Target, a helix-turn-helix domain-containing protein from Alphaproteobacteria: MTDDAEIRAQTAREVCPFLSAKQTAFHLGISPNTLRGMRLAGKGPKARRHGHNWRYHIDDIETWSLARSGGEDDA
Binder, the starting nanobody: EVQLVESGGGLVQAGESLRLSCAASGSTSSILVMGWYRQPPGKQREGVAAIFRDGKTVYAESVKGRFAISKANAKNTVYLQMNSLRPEDTAVYYCKVSTVLFPYWGQGTQVTVSS

In silico complex, binder last:
Amino acid sequence: MTDDAEIRAQTAREVCPFLSAKQTAFHLGISPNTLRGMRLAGKGPKARRHGHNWRYHIDDIETWSLARSGGEDDA
Amino acid sequence: EVQLVESGGGLVQAGESLRLSCAASGSTSSILVMGWYRQPPGKQREGVAAIFRDGKTVYAESVKGRFAISKANAKNTVYLQMNSLRPEDTAVYYCKVSTVLFPYWGQGTQVTVSS
Repeated sequence: MTDDAEIRAQTAREVCPFLSAKQTAFHLGISPNTLRGMRLAGKGPKARRHGHNWRYHIDDIETWSLARSGGEDDA
Repeated sequence: EVQLVESGGGLVQAGESLRLSCAASGSTSSILVMGWYRQPPGKQREGVAAIFRDGKTVYAESVKGRFAISKANAKNTVYLQMNSLRPEDTAVYYCKVSTVLFPYWGQGTQVTVSS
């Protein structure tokens, strides 16, 4: 079986579509504290709880970013 | 790292159409989302449309039914077909692509719609 080499090749080609809170804040050009505040206020991109951490799907990040004005300038 | 080249802008009359193109090069296998934003004169940049890896599309309400986003995966190119153009569509249009690590922006292309 050649599963190890094939698995490594497939993993290298795969792109994980979920971002951490820190990565999401960077994508949006805001601070992590600002992102947390939005989440606590029921605003911002759709957040998904994963254990003690929050994850954001890139599609949800971009959908939210597309709907707001001025967000891309904050980088 | 991804580089973007936009083309297709110009001056047109109200009611006419334009097609914008944005070709991506570099680490293109890492691209998750491709899209378009615009900055009207004297206003903040606003979202226009995006296309996701699975082909799903989203649009700003002001352009639904008039604009269509599409992509050619073999060319790593995203297109924005803009129909029934109005003077309020006048803006610098920016291509944006997103990876997990970074958003990348094009240089912008001017679209001017005269009445």

Residues are numbered sequentially along each chain, so the nanobody numbers follow no antibody scheme. Everything here, structures and outcomes alike, is computed from models and their interface scores; nothing is measured.

Where does the starting nanobody sit? In the model, target helix residues Ile58, Asp59, Glu62, Ser65 and Leu66 face the binder's CDR1, CDR2 and framework. Binder Leu32 and Val33 lie on Ile58, Phe52 covers Asp59, and Tyr37 reaches Ser65 and Leu66. CDR3 spans two areas: Lys96 and Ser98 meet Glu62, while Thr99, Val100, Phe102 and Pro103 meet target Leu19, Phe26 and His27. The site is thus part greasy, part acidic. This nanobody is our first current lead.

## Round 1: L32F/F102L/P103D

Claim: the L32F/F102L/P103D variant and the current lead bind the target about equally. True or false?

Prediction: True, about equally; the lead stays. In CDR1, Phe32 keeps Ile58 and adds target Val15, Cys16 and Pro17. In CDR3, Leu102 loses Phe102's packing on Phe26, and Asp103 swaps Pro103's packing on Phe26 and His27 for a hydrogen bond to His27. Ser98 also loses its hydrogen bond to Glu62. Gains and losses may simply offset each other.

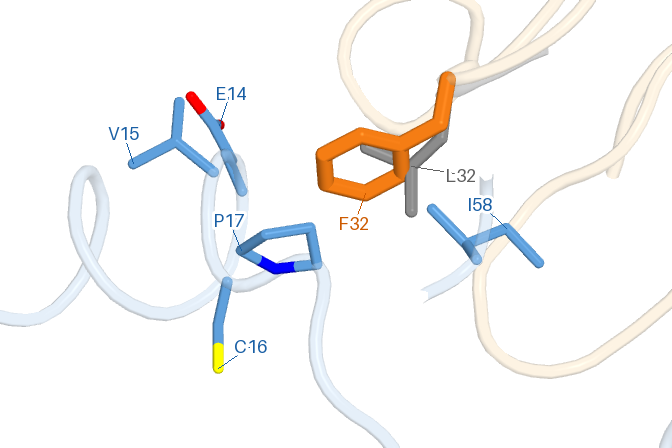
Close-up of L32F near target Val15, Cys16, Pro17 and Ile58, with the old side chain gray, the new one orange and the target blue. These views use one predicted model apiece and draw its polar contacts as dashes; the description keeps to bonds found in a majority of the models.

## Round 2: F52Y/S98N

I'm planning to introduce F52Y in CDR2 and S98N in CDR3. What happens to binding?

Prediction: Binding decreases, and the lead is kept. Phe52 packs on target Asp59, and Ser98 hydrogen-bonds to Glu62. The model finds no reliable placement for the variant, so its new contacts can't be read. Tyr52 keeps an aromatic ring; perhaps the bulkier Asn98 fits less well beside Glu62, but the pair was not separated.

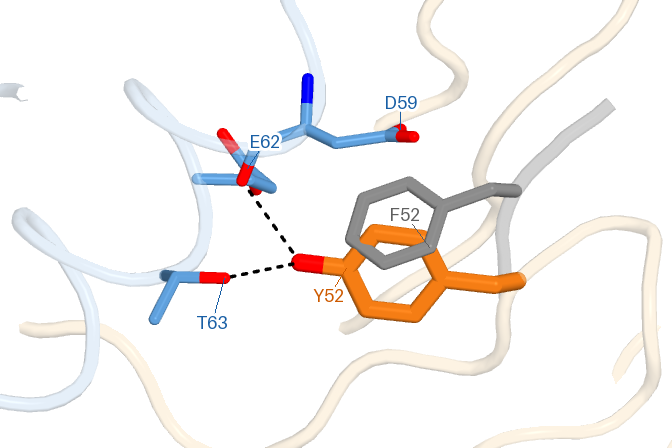
Close-up of F52Y near target Asp59, Glu62 and Thr63.

## Round 3: S29Y/S98H

If you can, please tell me: with S29Y in CDR1 and S98H in CDR3, does the binder become less sticky toward the target?

Prediction: Yes, less sticky, so the lead doesn't change. Ser29 has no steady target contact to lose, whereas Ser98 has its hydrogen bond to Glu62. Histidine is much larger than serine, which may disturb that spot. Again the modelled pose is too uncertain to show what replaces the old contact.

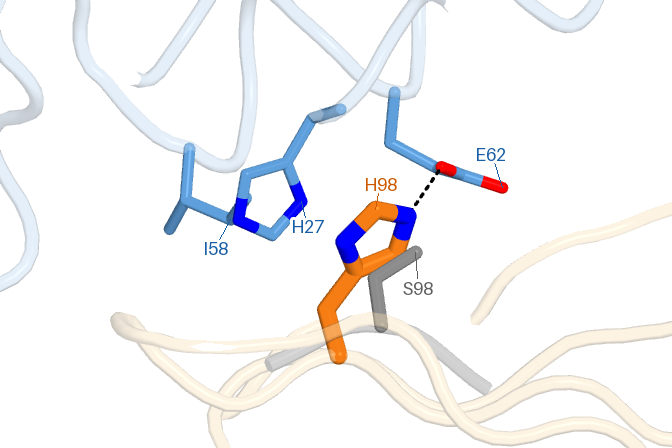
Close-up of S98H near target His27, Ile58 and Glu62.

## Round 4: L32E/F52K/P103L

Determine whether the L32E/F52K/P103L variant retains, exceeds, or falls short of the binding of the current lead.

Prediction: It falls short, and the lead remains. Leu32 rests on Ile58, Phe52 on Asp59, and Pro103 on Phe26 and His27. None of the replacements has a dependable modelled position. One likely problem is Glu32, which puts a negative charge where a greasy side chain met Ile58. Lys52 could in principle suit acidic Asp59, but any such benefit doesn't rescue the set.

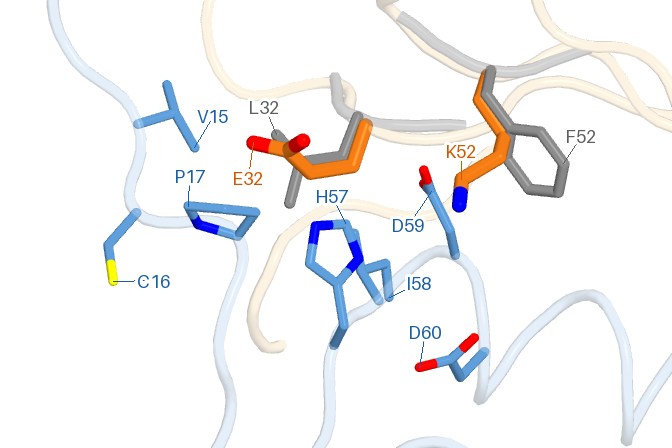
Close-up of L32E and F52K, laid onto the earlier design's pose, near target Val15, Pro17, Ile58 and Asp59.

## Round 5: F52Q/F102W/P103F

If the binder carried F52Q in CDR2 and F102W/P103F in CDR3, would its binding to the target get stronger?

Prediction: No, it would weaken instead; we keep the lead. Phe52 covers Asp59, while Phe102 and Pro103 pack on Phe26, with Pro103 also on His27. The variant's own contacts are unresolved. Gln52 gives up the aromatic ring, a plausible cost, though the two bulky CDR3 changes may matter as much.

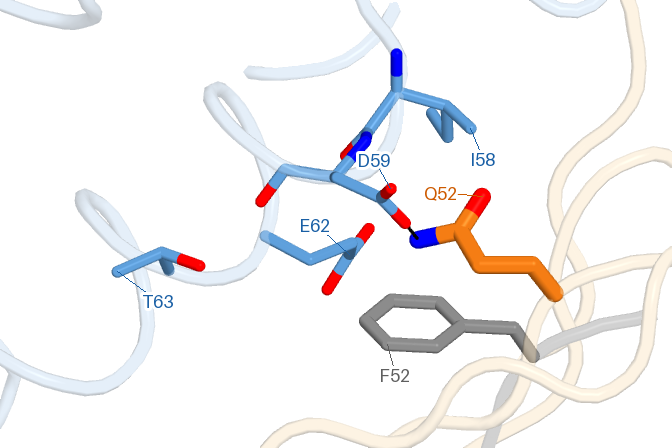
Close-up of F52Q near target Ile58, Asp59, Glu62 and Thr63.

## Round 6: L101E/F102N

Claim: the L101E/F102N variant and the current lead bind the target about equally. True or false?

Prediction: False; the variant binds better and becomes the current lead. Yet these CDR3 side chains gain little: Glu101 and Asn102 only graze Phe26 and His27, and Phe102's packing on Phe26 is gone. Elsewhere, Tyr37 gains a hydrogen bond to Glu62, and Phe52 now packs on Glu62 too. Both gains also appeared in round 1, which merely tied, so the contacts don't really explain this result.

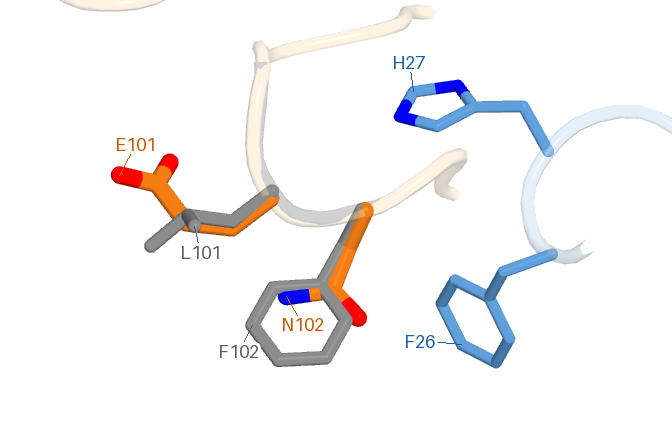
Close-up of L101E and F102N near target Phe26 and His27, with the old binder laid onto the new pose.

## Round 7: L32R/E101Y

I'm planning to introduce L32R in CDR1 and E101Y in CDR3. What happens to binding?

Prediction: Binding decreases, and the lead holds its place. This happens despite visible gains: Arg32 forms a salt bridge with Asp59 and packs on Pro17 and Ile58, Tyr101 packs on Leu19 and Gln23, and Val100 reaches Pro17. But Leu32's contact with Val15 goes, as do Val33's with Ile58, Tyr37's hydrogen bond to Glu62 and Thr99's backbone hydrogen bond to His27. The new contacts seemingly don't repay the losses.

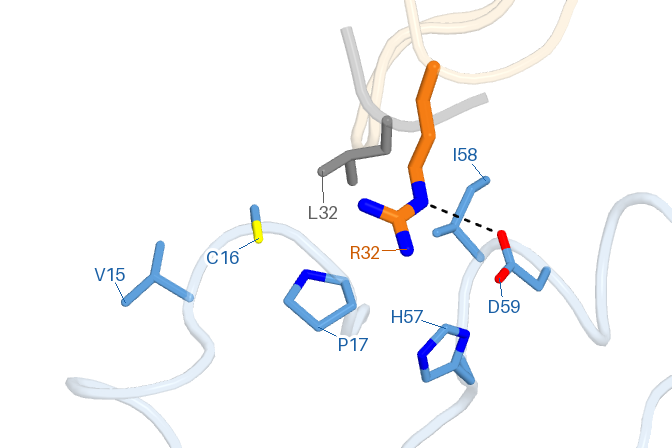
Close-up of L32R near target Val15, Pro17, Ile58 and Asp59.

## Round 8: L32F/R53S

If you can, please tell me: with L32F in CDR1 and R53S in CDR2, does the binder become less sticky toward the target?

Prediction: Yes, far less sticky; the lead is unchanged. Leu32 packs on Val15 and Ile58, and Arg53 lightly touches Glu14 and Val15. No trustworthy pose emerges for the variant. Phe32 was part of a tie in round 1, so losing Arg53's positive charge near Glu14 may matter here, though the backgrounds differ.

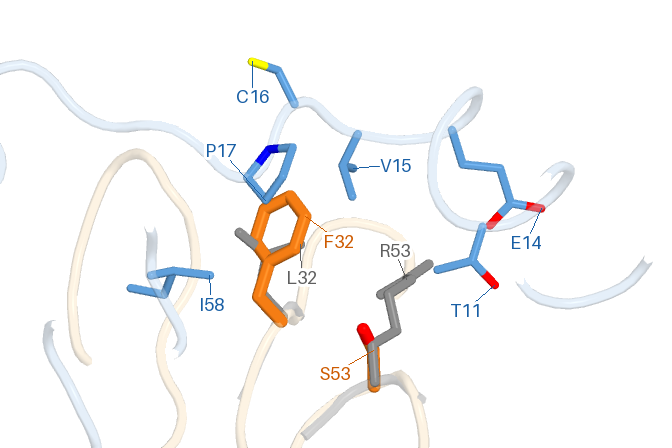
Close-up of L32F and R53S, laid onto the earlier design's pose, near target Glu14, Val15, Pro17 and Ile58.

## Round 9: V33H/F52N

Determine whether the V33H/F52N variant retains, exceeds, or falls short of the binding of the current lead.

Prediction: It falls short, so the lead stands. Val33, in CDR1, packs on Ile58 and Glu62; Phe52, in CDR2, packs on Asp59 and Glu62. The replacements' contacts remain unclear. Asn52 is smaller and lacks the aromatic ring, so it probably covers less of the helix, but His33 may share the blame.

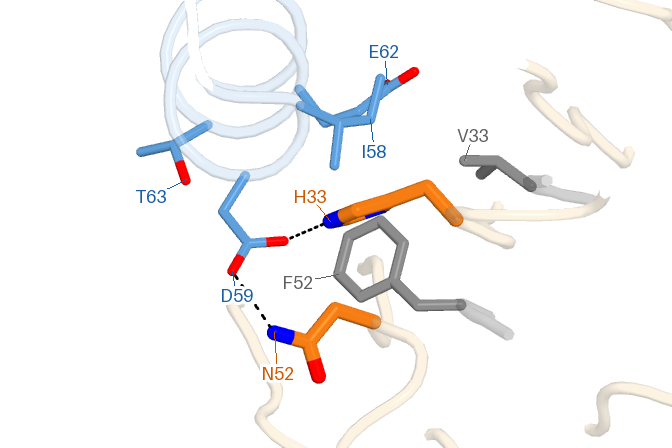
Close-up of V33H and F52N near target Ile58, Asp59, Glu62 and Thr63.

## Round 10: A50F/P103G

If the binder carried A50F in CDR2 and P103G in CDR3, would its binding to the target get stronger?

Prediction: No, it would weaken sharply, and the lead carries on. Small Ala50 sits close to Glu62 and Leu66, while Pro103 packs on Phe26 and His27. The variant can't be placed with confidence. Phe50 is far bulkier and may crowd the helix; Gly103 also removes a packing side chain, so the cause stays shared.

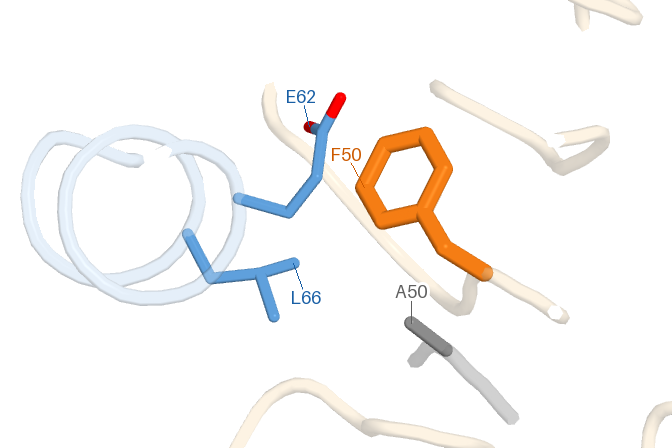
Close-up of A50F near target Glu62 and Leu66.

## Round 11: L32V/K96N

Claim: the L32V/K96N variant and the current lead bind the target about equally. True or false?

Prediction: False; the variant binds far worse, and the lead persists. Leu32 packs on Val15 and Ile58, and CDR3's Lys96 forms a salt bridge with Glu62. The variant has no well-defined pose. Asn96 carries no positive charge to pair with Glu62, a likely reason, while Val32 is a milder change that could add to the loss.

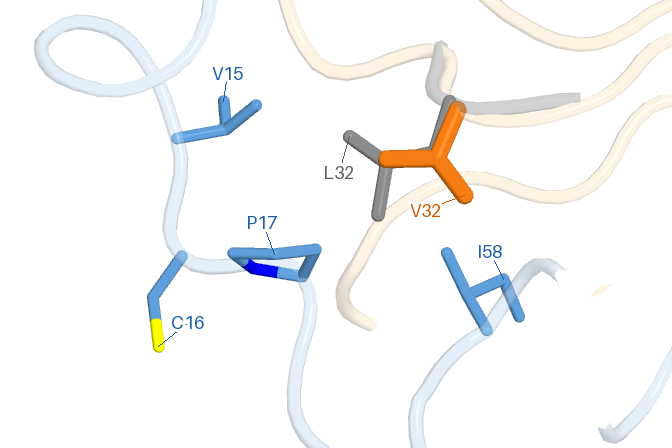
Close-up of L32V, laid onto the earlier design's pose, near target Val15, Cys16, Pro17 and Ile58.

## Round 12: F52Y/V100R

I'm planning to introduce F52Y in CDR2 and V100R in CDR3. What happens to binding?

Prediction: Binding increases, and this variant is the new current lead. Tyr52 still packs on Asp59 and Glu62, and now hydrogen-bonds to Thr63 and to the backbone of Asp59 and Thr63. Arg100 keeps Leu19 and its backbone hydrogen bond to His27, adds packing on Cys16, and its side chain hydrogen-bonds to the backbone of Phe18. Both mutations plausibly help by adding polar contacts without giving up packing. F52Y also sat in round 2's weaker pair, so partners and background matter.

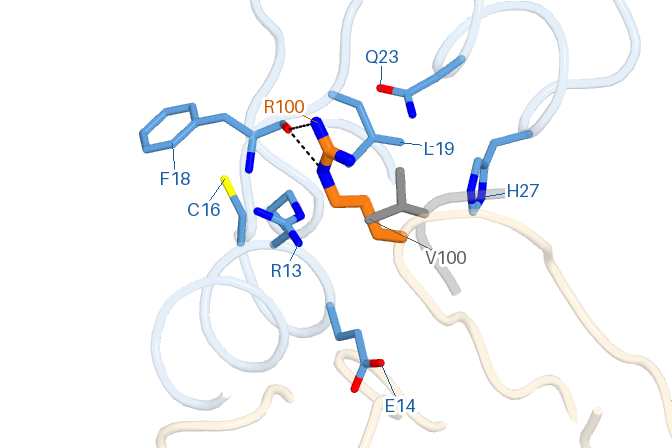
Close-up of V100R near target Cys16, Phe18, Leu19 and His27.

## Round 13: S30V/Y52G/T99Y

If you can, please tell me: with S30V in CDR1, Y52G in CDR2 and T99Y in CDR3, does the binder become less sticky toward the target?

Prediction: Yes, far less sticky, and the lead stays put. Ser30 grazes Glu14 and Val15, Tyr52 packs and hydrogen-bonds along the helix, and Thr99 gives a backbone hydrogen bond to His27. The new pose is unreliable, but Gly52 has no side chain with which to replace Tyr52's contacts. That likely hurts, alongside unknown effects from the others.

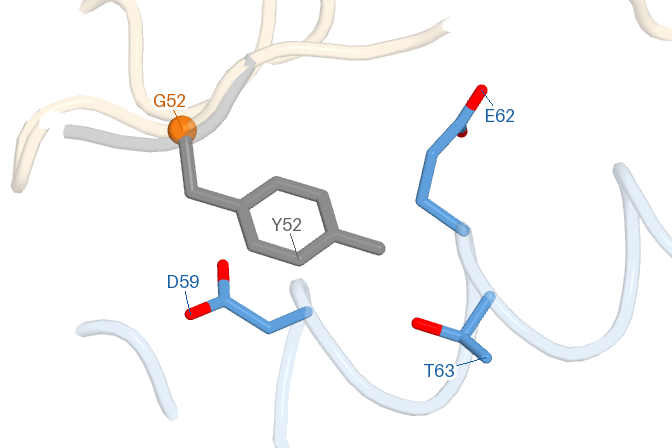
Close-up of Y52G, laid onto the earlier design's pose, near target Asp59, Glu62 and Thr63.

## Round 14: Y52W/R100Y

Determine whether the Y52W/R100Y variant retains, exceeds, or falls short of the binding of the current lead.

Prediction: It falls far short; the lead survives. Tyr52 hydrogen-bonds to Thr63 and packs on Asp59 and Glu62; Arg100 packs on Cys16 and Leu19 and reaches the backbone of Phe18. The model doesn't settle on contacts for the replacements. Trp52 keeps aromaticity but lacks tyrosine's hydroxyl, one possible cost, and losing Arg100 may be another.

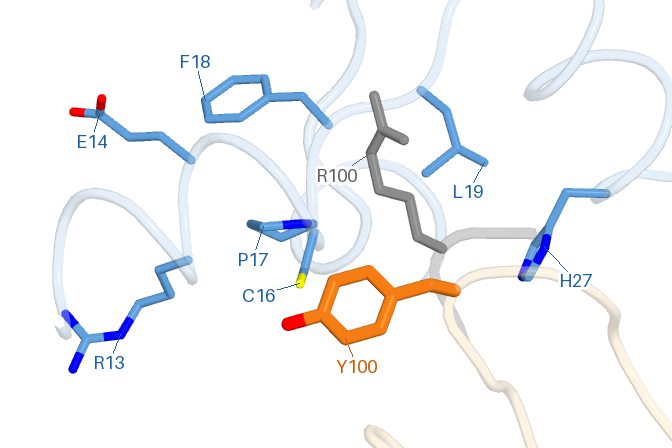
Close-up of R100Y near target Cys16, Phe18, Leu19 and His27.

## Round 15: K96Y/P103N

If the binder carried K96Y/P103N, both in CDR3, would its binding to the target get stronger?

Prediction: No, it would weaken greatly, leaving the lead as it was. Lys96 forms the salt bridge with Glu62, and Pro103 packs on His27. No clear pose shows what follows. As with Asn96 earlier, Tyr96 has no positive charge for Glu62, a probable factor, though Asn103 changes at the same time.

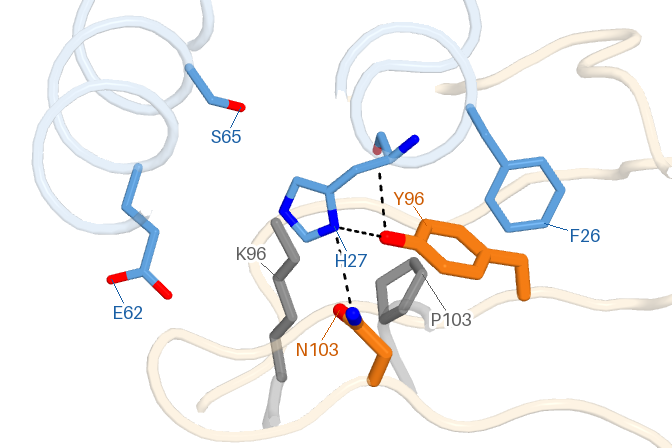
Close-up of P103N and K96Y near target Phe26, His27 and Glu62.

## Round 16: R53V/P103S

Claim: the R53V/P103S variant and the current lead bind the target about equally. True or false?

Prediction: False; the variant binds far worse, and the lead is retained. Arg53, in CDR2, packs on Val15, and Pro103, in CDR3, packs on His27. The variant's contacts can't be determined. Val53, like Ser53 before it, removes a positive charge near Glu14, which may contribute; Ser103 can't be excluded.

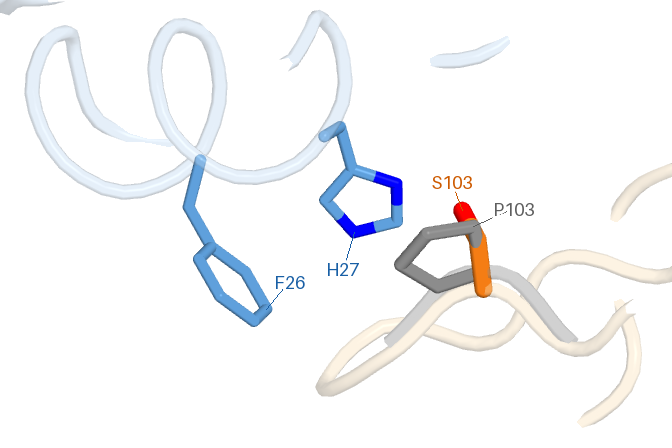
Close-up of P103S, laid onto the earlier design's pose, near target Phe26 and His27.

## Round 17: V58W/T99L/N102G

I'm planning to introduce V58W in CDR2 and T99L/N102G in CDR3. What happens to binding?

Prediction: Binding increases, and the variant takes over as the current lead. Trp58 keeps Val58's packing on Leu66 and adds Ala67. Leu99 retains the backbone hydrogen bond to His27, and Gly102 gains one. Ser98 now packs on Ile58 and hydrogen-bonds to Glu62, while Tyr52 loses its packing on Glu62 and its hydrogen bond to Asp59's backbone. Trp58's larger greasy surface is a plausible help, but the three mutations come together.

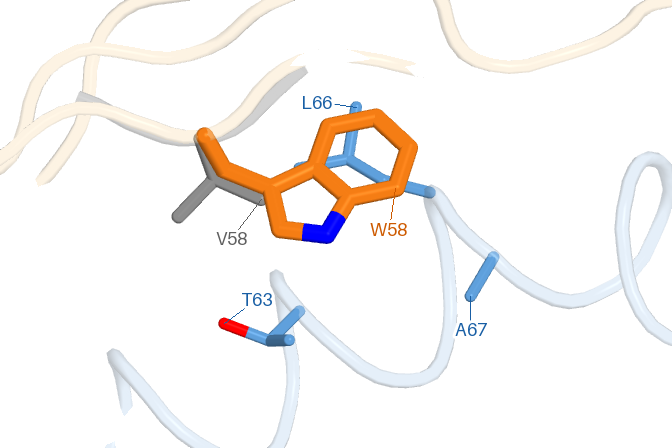
Close-up of V58W near target Thr63, Leu66 and Ala67.

## Where the design ends

The last lead is the best overall, predicted to bind far better than the start. It carries F52Y, V58W, T99L, V100R, L101E and F102G: EVQLVESGGGLVQAGESLRLSCAASGSTSSILVMGWYRQPPGKQREGVAAIYRDGKTWYAESVKGRFAISKANAKNTVYLQMNSLRPEDTAVYYCKVSLREGPYWGQGTQVTVSS

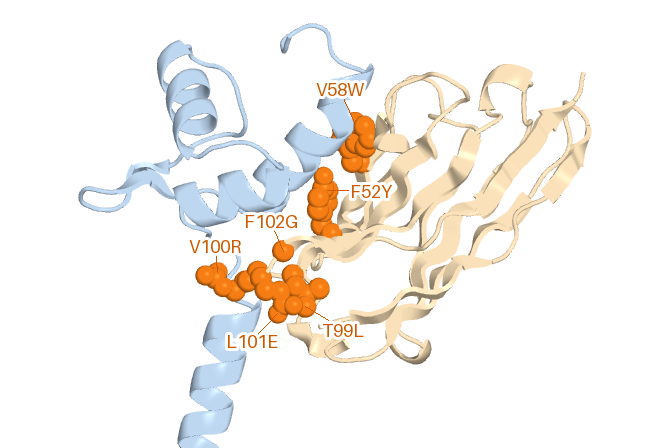
The whole final complex, with the target pale blue, the binder pale orange and the side chains that differ from the start shown as orange spheres.

## What does this target want from a binder?

The predictions favor a binder that matches both the greasy and the acidic parts of the site. Because every round combined mutations, these lessons concern patterns, not proven single effects.

At 96, keep a positive charge for Glu62: both uncharged replacements sit in far weaker variants. At 98, small serine looks safer than Asn or His. At 52, favor tyrosine, which can pack near Asp59 and hydrogen-bond to Thr63, but mind its partners; the variants with Lys, Gln, Asn, Gly or Trp there all lose.

At 32, a greasy side chain suits Val15 and Ile58. Leucine is the steady choice, phenylalanine gives mixed results, and Glu and Arg both appear in weaker sets. Keep Val33 and small Ala50 too, though each was tested only once. Arg53 seems worth keeping near Glu14 and Val15.

At 100, arginine suits the loop around Cys16 and Phe18, and at 58, tryptophan suits Leu66 and Ala67. At 99, leucine is compatible with the backbone hydrogen bond to His27; tyrosine appears in a losing set. At 102, bulk isn't needed: Asn and then Gly sit in the improved designs. Keep Pro103 against His27, since no replacement improves on it and only Asp103 shares in a tie.

Above all, avoid trading several established contacts for one attractive new one, as the Arg32 salt bridge illustrates.